Q: The target is a stress responsive protein from Clostridia, possibly just one domain of it: MLYHNVMWKFCDAEGKTRDENIEIVRAGLTALPEKISEIKSLTFIKNEVVCDRNFDAMLTVVTENEDDLNAYKVHPEHQKVASYVKKVTSGRAAVDYYK

The starting binder is a 93-residue minibinder: SEKELIEELEKIIEDYLDEMFDNLAEDFDGGNPKYVKRMNLKFIEKLIMKYADSIVDDLLKENGIKPTKKVKKLAKKVLKKALKKKVKKLKKQ

Here is the predicted structure of the unmutated complex.
């Protein structure tokens, strides 16, 4: 299966605090598995150790293959969340692997 | 008029597709248009059309356009045409 891992740094934006934006994005992402059948697994974790070099949160999405990852990415429900993420984050890193 | 509605739908849908492909470009290689050659654009086009009903419903609601059966059918035609145009443009880059 394909493991899509994404980390973000969040910021105060859209009239919300950093922590509020983390929660809005967490809620939006965790609602996706019931809407997008290509998601085999979705987990969202928050950074718990205070360190300026750490990212604030990490998403792991598991799909069958790259075609299903692309189906997840273009899905309109994901696009709504992705557009908000762009407005409230200042850094992104990603690592994709098969397991 | 129907012509005015079509023009409004074209603007809305073209802006939506531009944002979608910008999001996809950012995910794949920091927004570099050259990575588009790695994308299976035929498959992506098919996927977007698979979701066409949901896309149209959302766009009509967000823009205050009543989602009658006739308007939805028209919007899906506009989406298909705009998507083909966008894909052709991306292939030329």
């Amino acid at each position: 299966m394909l493991y899509h891992n994404v980390m973000w740094k969040f910021c105060d934006a859209e009239g919300k605090t950093r922590d509020e934006n983390i929660e809005i994005v967490r809620a939006g992402l965790t609602a996706l598995p019931e809407k997008i059948s290509e998601i085999k697994s979705l987990t969202f974790i928050k950074n718990e150790v205070v360190c300026d070099r750490n990212f604030d949160a990490m998403l792991t999405v598991v799909t069958e293959n790259e075609d299903d990852l692309n189906a997840y990415k273009v899905h309109p429900e994901h696009q709504k969340v992705a557009s908000y993420v762009k407005k409230v984050t200042s850094g992104r890193a990603a690592v994709d692997y098969y397991k | 008029s129907e012509k005015e509605l079509i023009e409004e739908l074209e603007k809305i849908i073209e802006d939506y597709l531009d944002e979608m492909f910008d999001n996809l470009a950012e995910d794949f290689d920091g927004g570099n248009p050259k990575y588009v050659k790695r994308m299976n654009l035929k498959f992506i086009e098919k996927l977007i059309m698979k979701y066409a009903d949901s896309i149209v419903d959302d766009l009509l609601k967000e823009n205050g356009i009543k989602p009658t059966k006739k308007v939805k059918k028209l919007a899906k035609k506009v989406l298909k045409k705009a998507l083909k145009k966008k894909v052709k443009k991306l292939k030329k880059q």

Where do they meet?

A: Binder helices 1 and 3 lie against a mostly helical stretch of the target, from Asp67 to Lys86, with target Glu38 and Arg92 nearby. All structures and binding verdicts here are computed, not measured.

Q: Each round is compared with the incumbent, the best design so far. Can Y51M be regarded as beneficial for engaging the target?

A: No, it is predicted to be detrimental. Binder Tyr51, on helix 3, rests against target Val74, His75 and Pro76. Methionine reaches the same residues, so the contacts alone don't explain the drop.

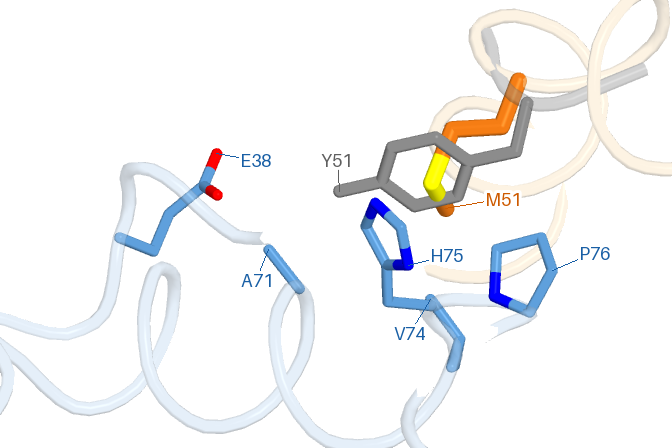
Y51M near target Val74, His75 and Pro76, with the old side chain gray, the new one orange and target residues blue. Throughout, dashed lines are the polar contacts of just the one model drawn; the discussion ignores those that don't recur across predictions.

Q: If we make D58V, do we lose predicted affinity?

A: Yes, it falls. Binder Asp58, on helix 3, sits near the like charge of target Glu77 but forms a salt bridge with Lys80. Valine touches Pro76 and Glu77 instead, and contacts shift elsewhere. The bridge may be worth more than the repulsion costs.

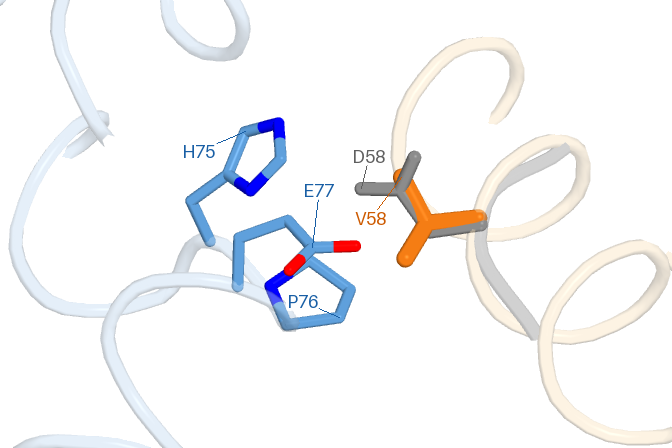
D58V near target Pro76 and Glu77, with the old binder laid onto the new pose.

Q: Is Y16V/L47V/Y51T worth making?

A: Probably not; binding is predicted to fall. Binder position 16 loses its faint touch on the target, Val47 still meets target Ala71 and Val74, and Thr51 keeps only Pro76. Three smaller side chains may cover too little surface, but none can be singled out.

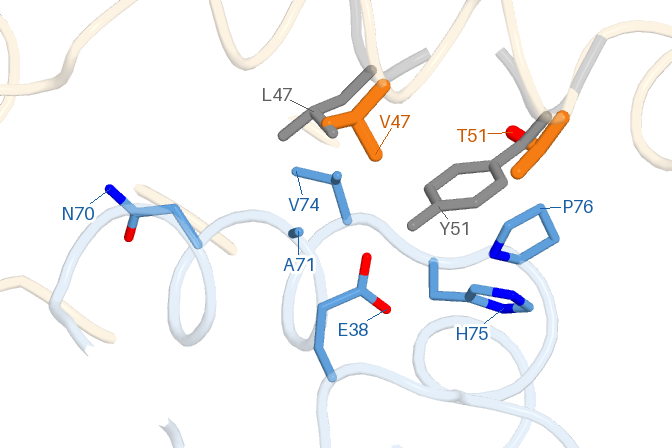
Y51T and L47V near target Ala71, Val74, His75 and Pro76.

Q: Does L24Y help engagement?

A: No, it is predicted to be inconsequential. On binder helix 1, tyrosine keeps leucine's packing against target Lys73 and Val74 and adds a hydrogen bond to Asn70. There seems to be room for a ring, but no reward.

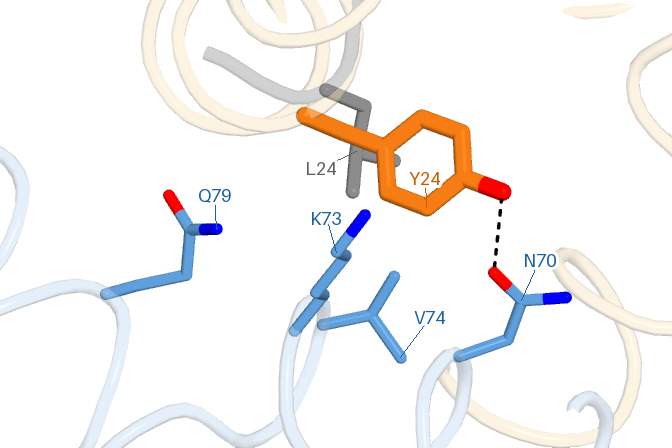
L24Y near target Asn70, Lys73 and Val74.

Q: Would K50E cost us predicted affinity?

A: No, it is kept. Binder Lys50, on helix 3, pairs with target Glu38, whereas glutamate finds no lasting partner. That salt bridge apparently contributes little.

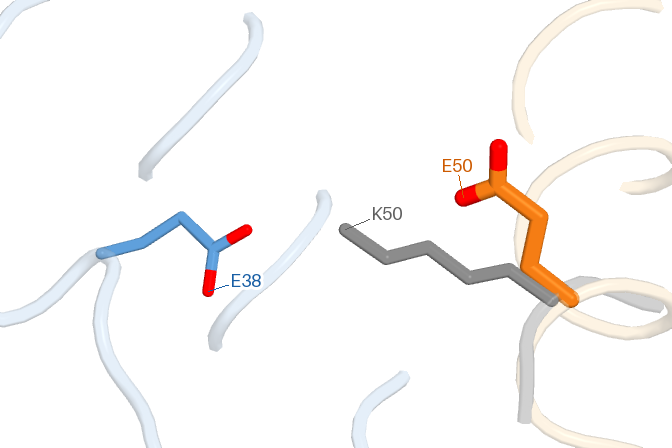
K50E near target Glu38.

Q: What about N23W/F43Y/I44V, is it worth it?

A: Probably not; weaker binding is expected. Binder Asn23, on helix 1, hydrogen-bonds to target Gln79, Ser83 and Lys86, while tryptophan only grazes Gln79 and Ala82. On helix 3, Tyr43 stays against target Asp67, but Val44 loosens from Val74. The lost hydrogen bonds are a plausible cause, though not isolated.

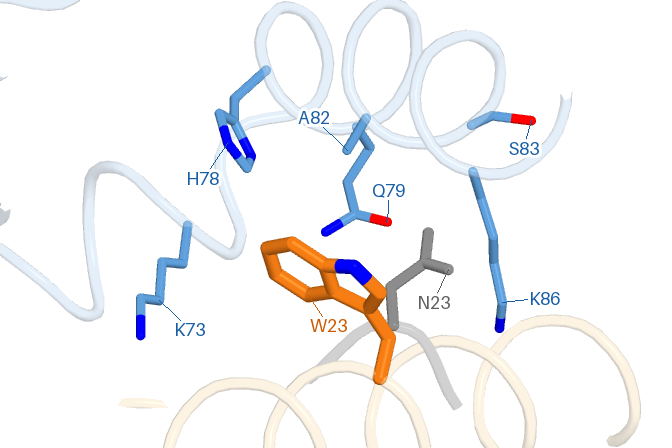
N23W near target Gln79, Ala82, Ser83 and Lys86.

Q: Can M20N/N23Q/L24Y be considered beneficial?

A: No, it is predicted to be severely detrimental. The model cannot place this binder reliably, so there are no new contacts to read. L24Y alone is tolerated, which casts suspicion on replacing binder Met20 and Asn23, both partners of target Gln79, or on the combination.

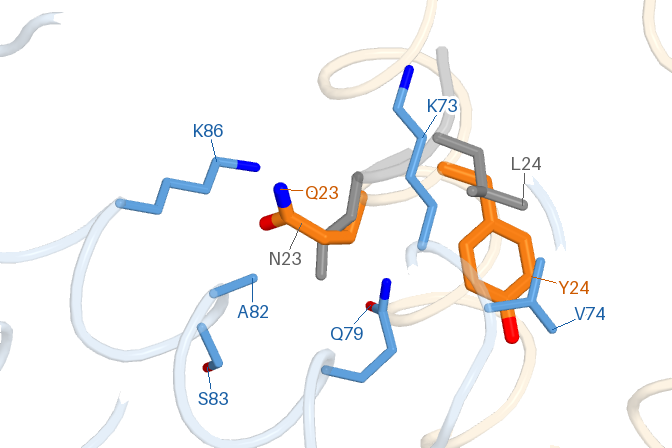
N23Q and L24Y near target Lys73, Val74, Gln79, Ser83 and Lys86.

Q: With D27N/L47E/Y51V, do we lose predicted affinity?

A: No, it holds about level. Binder position 27 trades its salt bridge with target Arg92 for packing and a backbone hydrogen bond there. Glu47 and Val51 both lose target Val74, and Glu47 approaches the like charge of Glu38. The contacts don't make clear why this is tolerated.

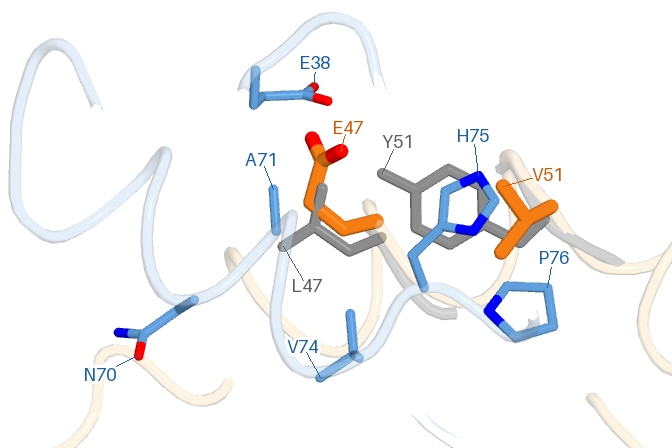
Y51V and L47E near target Glu38, Ala71, Val74 and Pro76.

Q: Is E26R/F28E/I55N worth trying?

A: Probably not; a fall in binding is predicted. Binder Arg26 leans on target Lys86, Glu28 replaces packing on Lys73 with a salt bridge, and Asn55 stays on Pro76. Binder Tyr51 slips off target Val74. A polar residue against proline, or arginine beside lysine, might offset the new bridge.

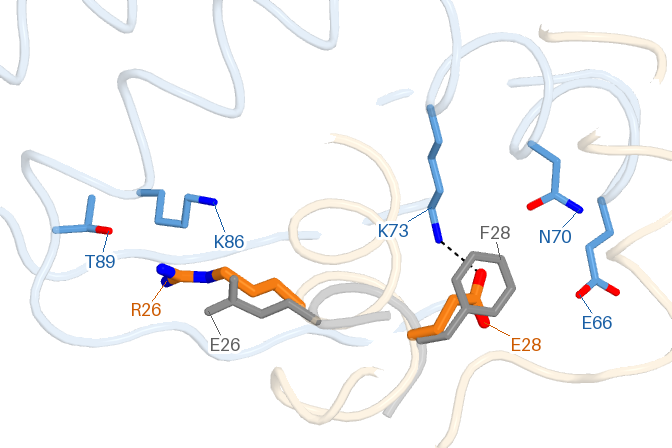
F28E and E26R near target Lys73 and Lys86.

Q: Is Y16I good for engagement?

A: No, it is inconsequential in the predictions. Binder Tyr16, on helix 1, only brushes target Pro76 and Gln79, so little seems to be lost when isoleucine makes no stable contact.

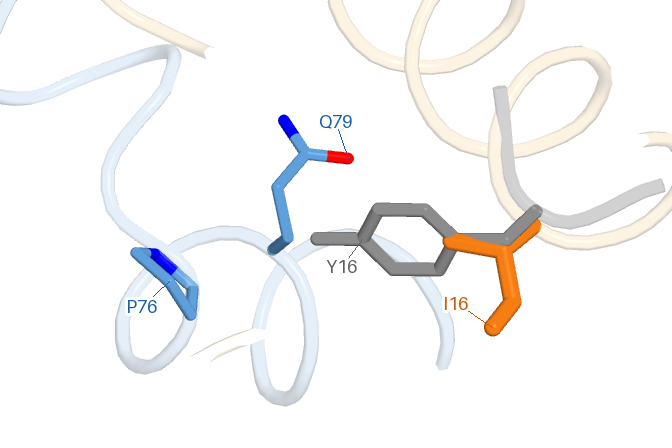
Y16I near target Pro76 and Gln79.

Q: If we make M20F/N23D/F43M, does predicted affinity drop?

A: Yes, it drops. Binder Phe20 touches target Val74 as well as Gln79, while binder Leu24 loses Val74. Met43 moves from target Asp67 to Asn70, and Asp23 exchanges asparagine's hydrogen bonds for a salt bridge with Lys86. Charge may be a poor substitute for that network, though the effects can't be separated.

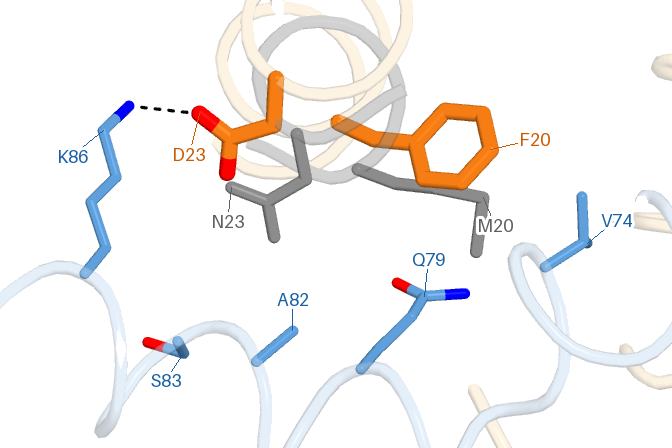
N23D and M20F near target Val74, Gln79, Ser83 and Lys86.

Q: And M20E by itself, worth it?

A: Probably not; binding is expected to weaken. Both side chains lie against target Gln79. Glutamate presumably brings a charge, with no partner to balance it, into a spot that suits nonpolar methionine.

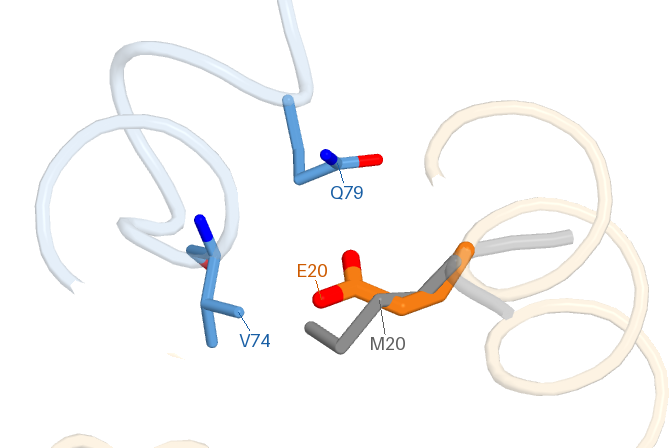
M20E near target Val74 and Gln79.

Q: Can S54Q be regarded as beneficial?

A: Yes, it is predicted to be beneficial, and it becomes the incumbent. Binder Ser54, on helix 3, hardly reaches target Pro76. The longer glutamine packs against it and hydrogen-bonds to Glu77, which probably explains the gain: an amide can engage that acid without adding like charge. Binder Asn23 and Glu26 also settle against target Ala82 and Lys86, respectively.

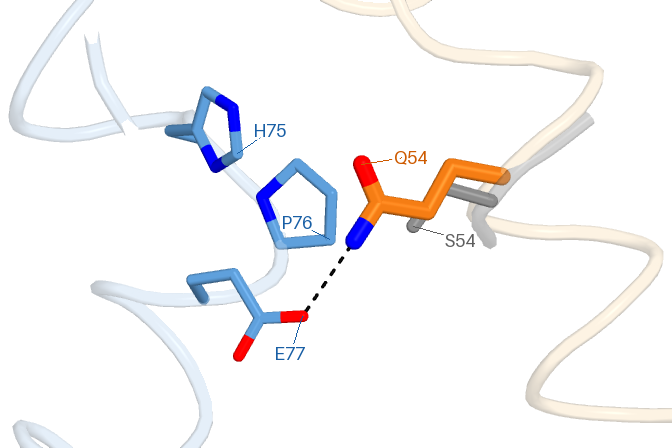
S54Q near target His75, Pro76 and Glu77.

Q: If we add M20Y/F28E/L47Y to that, do we lose predicted affinity?

A: Yes, it falls steeply. Binder Tyr20 hydrogen-bonds to the backbone of target Val74, but Glu28 loses target Lys73 and Tyr47 loses Asn70. Binder Phe43 and Ile44 also leave target Asp67 and Asn70. The added rings may be prying that end of helix 3 away.

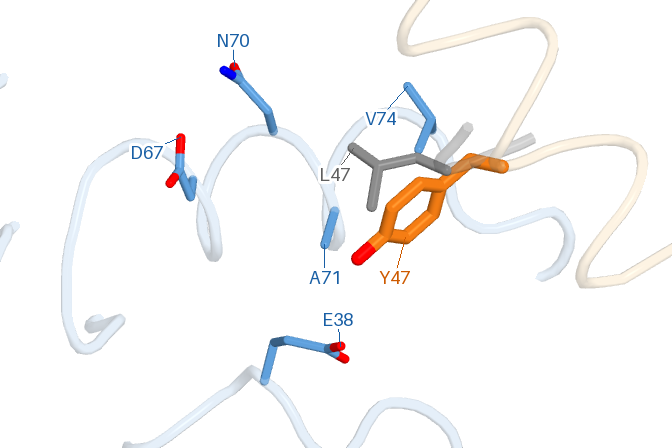
L47Y near target Asp67, Asn70, Ala71 and Val74.

Q: Would N23Q/L24A/I55L be worthwhile?

A: Probably not; a large fall in binding is predicted. Binder Gln23 loses asparagine's hydrogen bonds, keeping only a contact with target Ala82. Ala24 scarcely reaches target Lys73 and Val74, and Leu55 scarcely reaches Pro76. Both helices appear to lose their grip.

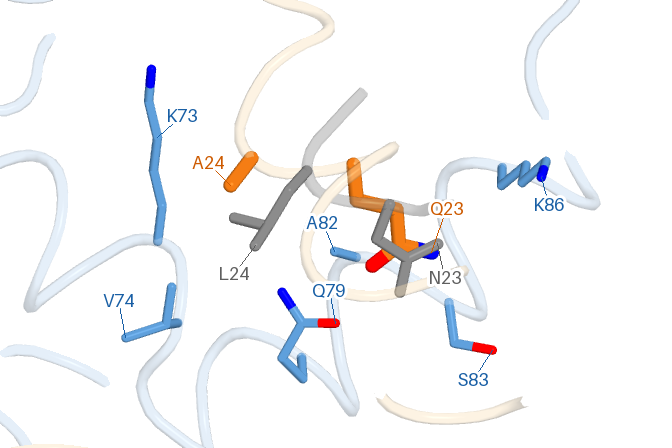
N23Q and L24A near target Lys73, Val74, Gln79, Ala82 and Ser83.

Q: Does N23Q/L24Q/F43Y benefit engagement?

A: No, the prediction is that it is detrimental. Binder Gln23 hydrogen-bonds only to target Gln79, Gln24 keeps Lys73 but loses Val74, and Tyr43 remains on Asp67. Glutamine has asparagine's amide, but its extra length may spoil the geometry at 23.

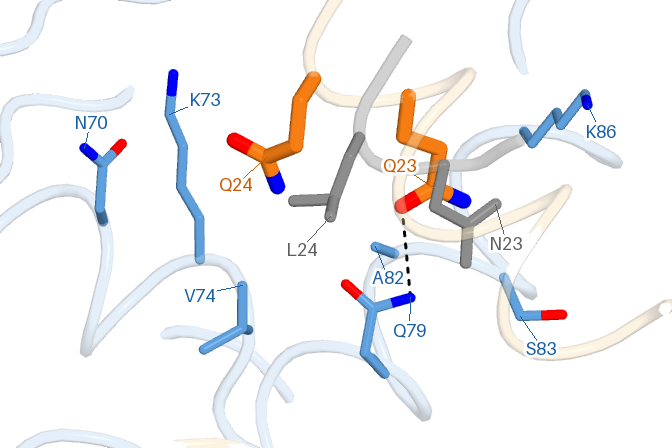
N23Q and L24Q near target Lys73, Val74, Gln79, Ser83 and Lys86.

Q: If we make E26I/F28N/K50R, do we lose predicted affinity?

A: No, we gain it, and this becomes the incumbent, with Gln54 retained. Binder Ile26 still packs against target Lys86 and adds a backbone hydrogen bond with Arg92. Asn28 hydrogen-bonds to target Lys73, where phenylalanine only packed, and Arg50 keeps the bridge to Glu38. Binder Asp22 also pairs with target Lys86, and binder Ile48 reaches target Val74. The new polar contacts may help, but the credit belongs to the set.

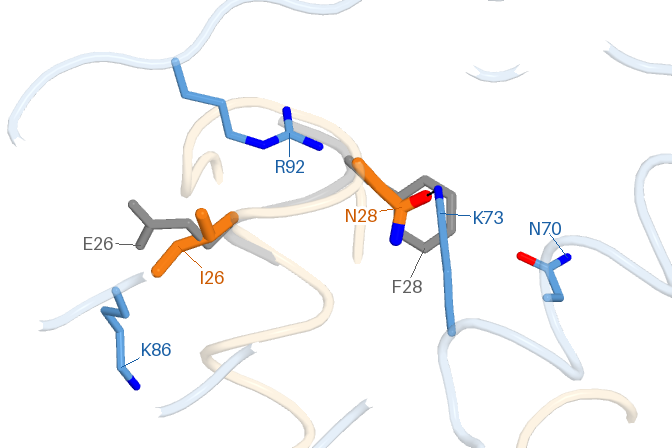
E26I and F28N near target Lys73, Lys86 and Arg92.

Q: Is M20Y/N28D/L47F worth making on top of that?

A: Probably not; binding is predicted to fall sharply. Binder Tyr20 again bonds to the backbone of target Val74, Asp28 loses Lys73, and Phe47 trades Asn70 for His75. Binder Phe43, Ile44 and Ile48 all lose target contacts. This resembles M20Y/F28E/L47Y and again suggests crowding, without showing which substitution is responsible.

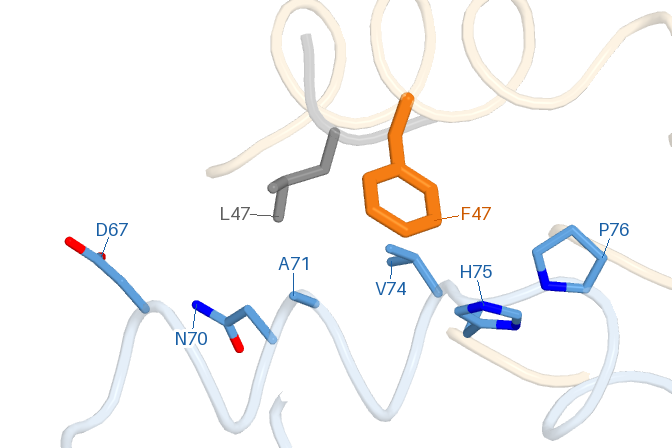
L47F near target Asn70, Ala71, Val74 and His75.

Q: Which design comes out best overall?

A: The one carrying E26I/F28N/K50R/S54Q, with a confidently modelled interface and far better predicted binding than the start: SEKELIEELEKIIEDYLDEMFDNLAIDNDGGNPKYVKRMNLKFIEKLIMRYADQIVDDLLKENGIKPTKKVKKLAKKVLKKALKKKVKKLKKQ

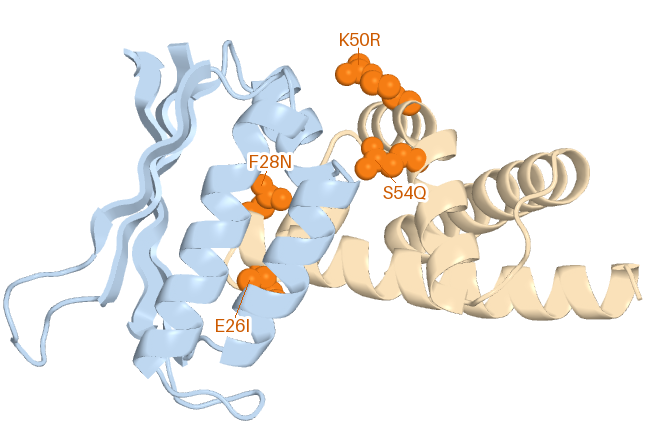
The final complex, with the target pale blue, the binder pale orange and side chains that differ from the start as orange spheres.

Q: So what does this target want from a binder?

A: The predictions favor nonpolar cover around target Val74 and Pro76, bordered by well-placed polar groups. On binder helix 1, they favor methionine at 20, leucine or tyrosine at 24, and asparagine at 23 to meet target Gln79, Ser83 and Lys86. Every design replacing Asn23 fares worse, though always with other substitutions present. Ile26 and Asn28 do well together with Arg50.

On binder helix 3, the clearest single gain is glutamine at 54, reaching target Pro76 and Glu77. Aspartate at 58 is favored over valine, and tyrosine at 51 over methionine, although one combination tolerates Val51 with Glu47. Phe43, Ile44, Leu47, Ile48 and Ile55 supply the remaining packing, while binder positions 16 and 50 look permissive.

The predictions argue against glutamate at binder position 20, against shrinking 24 or making it glutamine while changing 23, and against combining rings at 20 and 47 with an acid at 28. A new hydrogen bond or salt bridge is no assurance of a predicted gain, especially when existing packing is lost.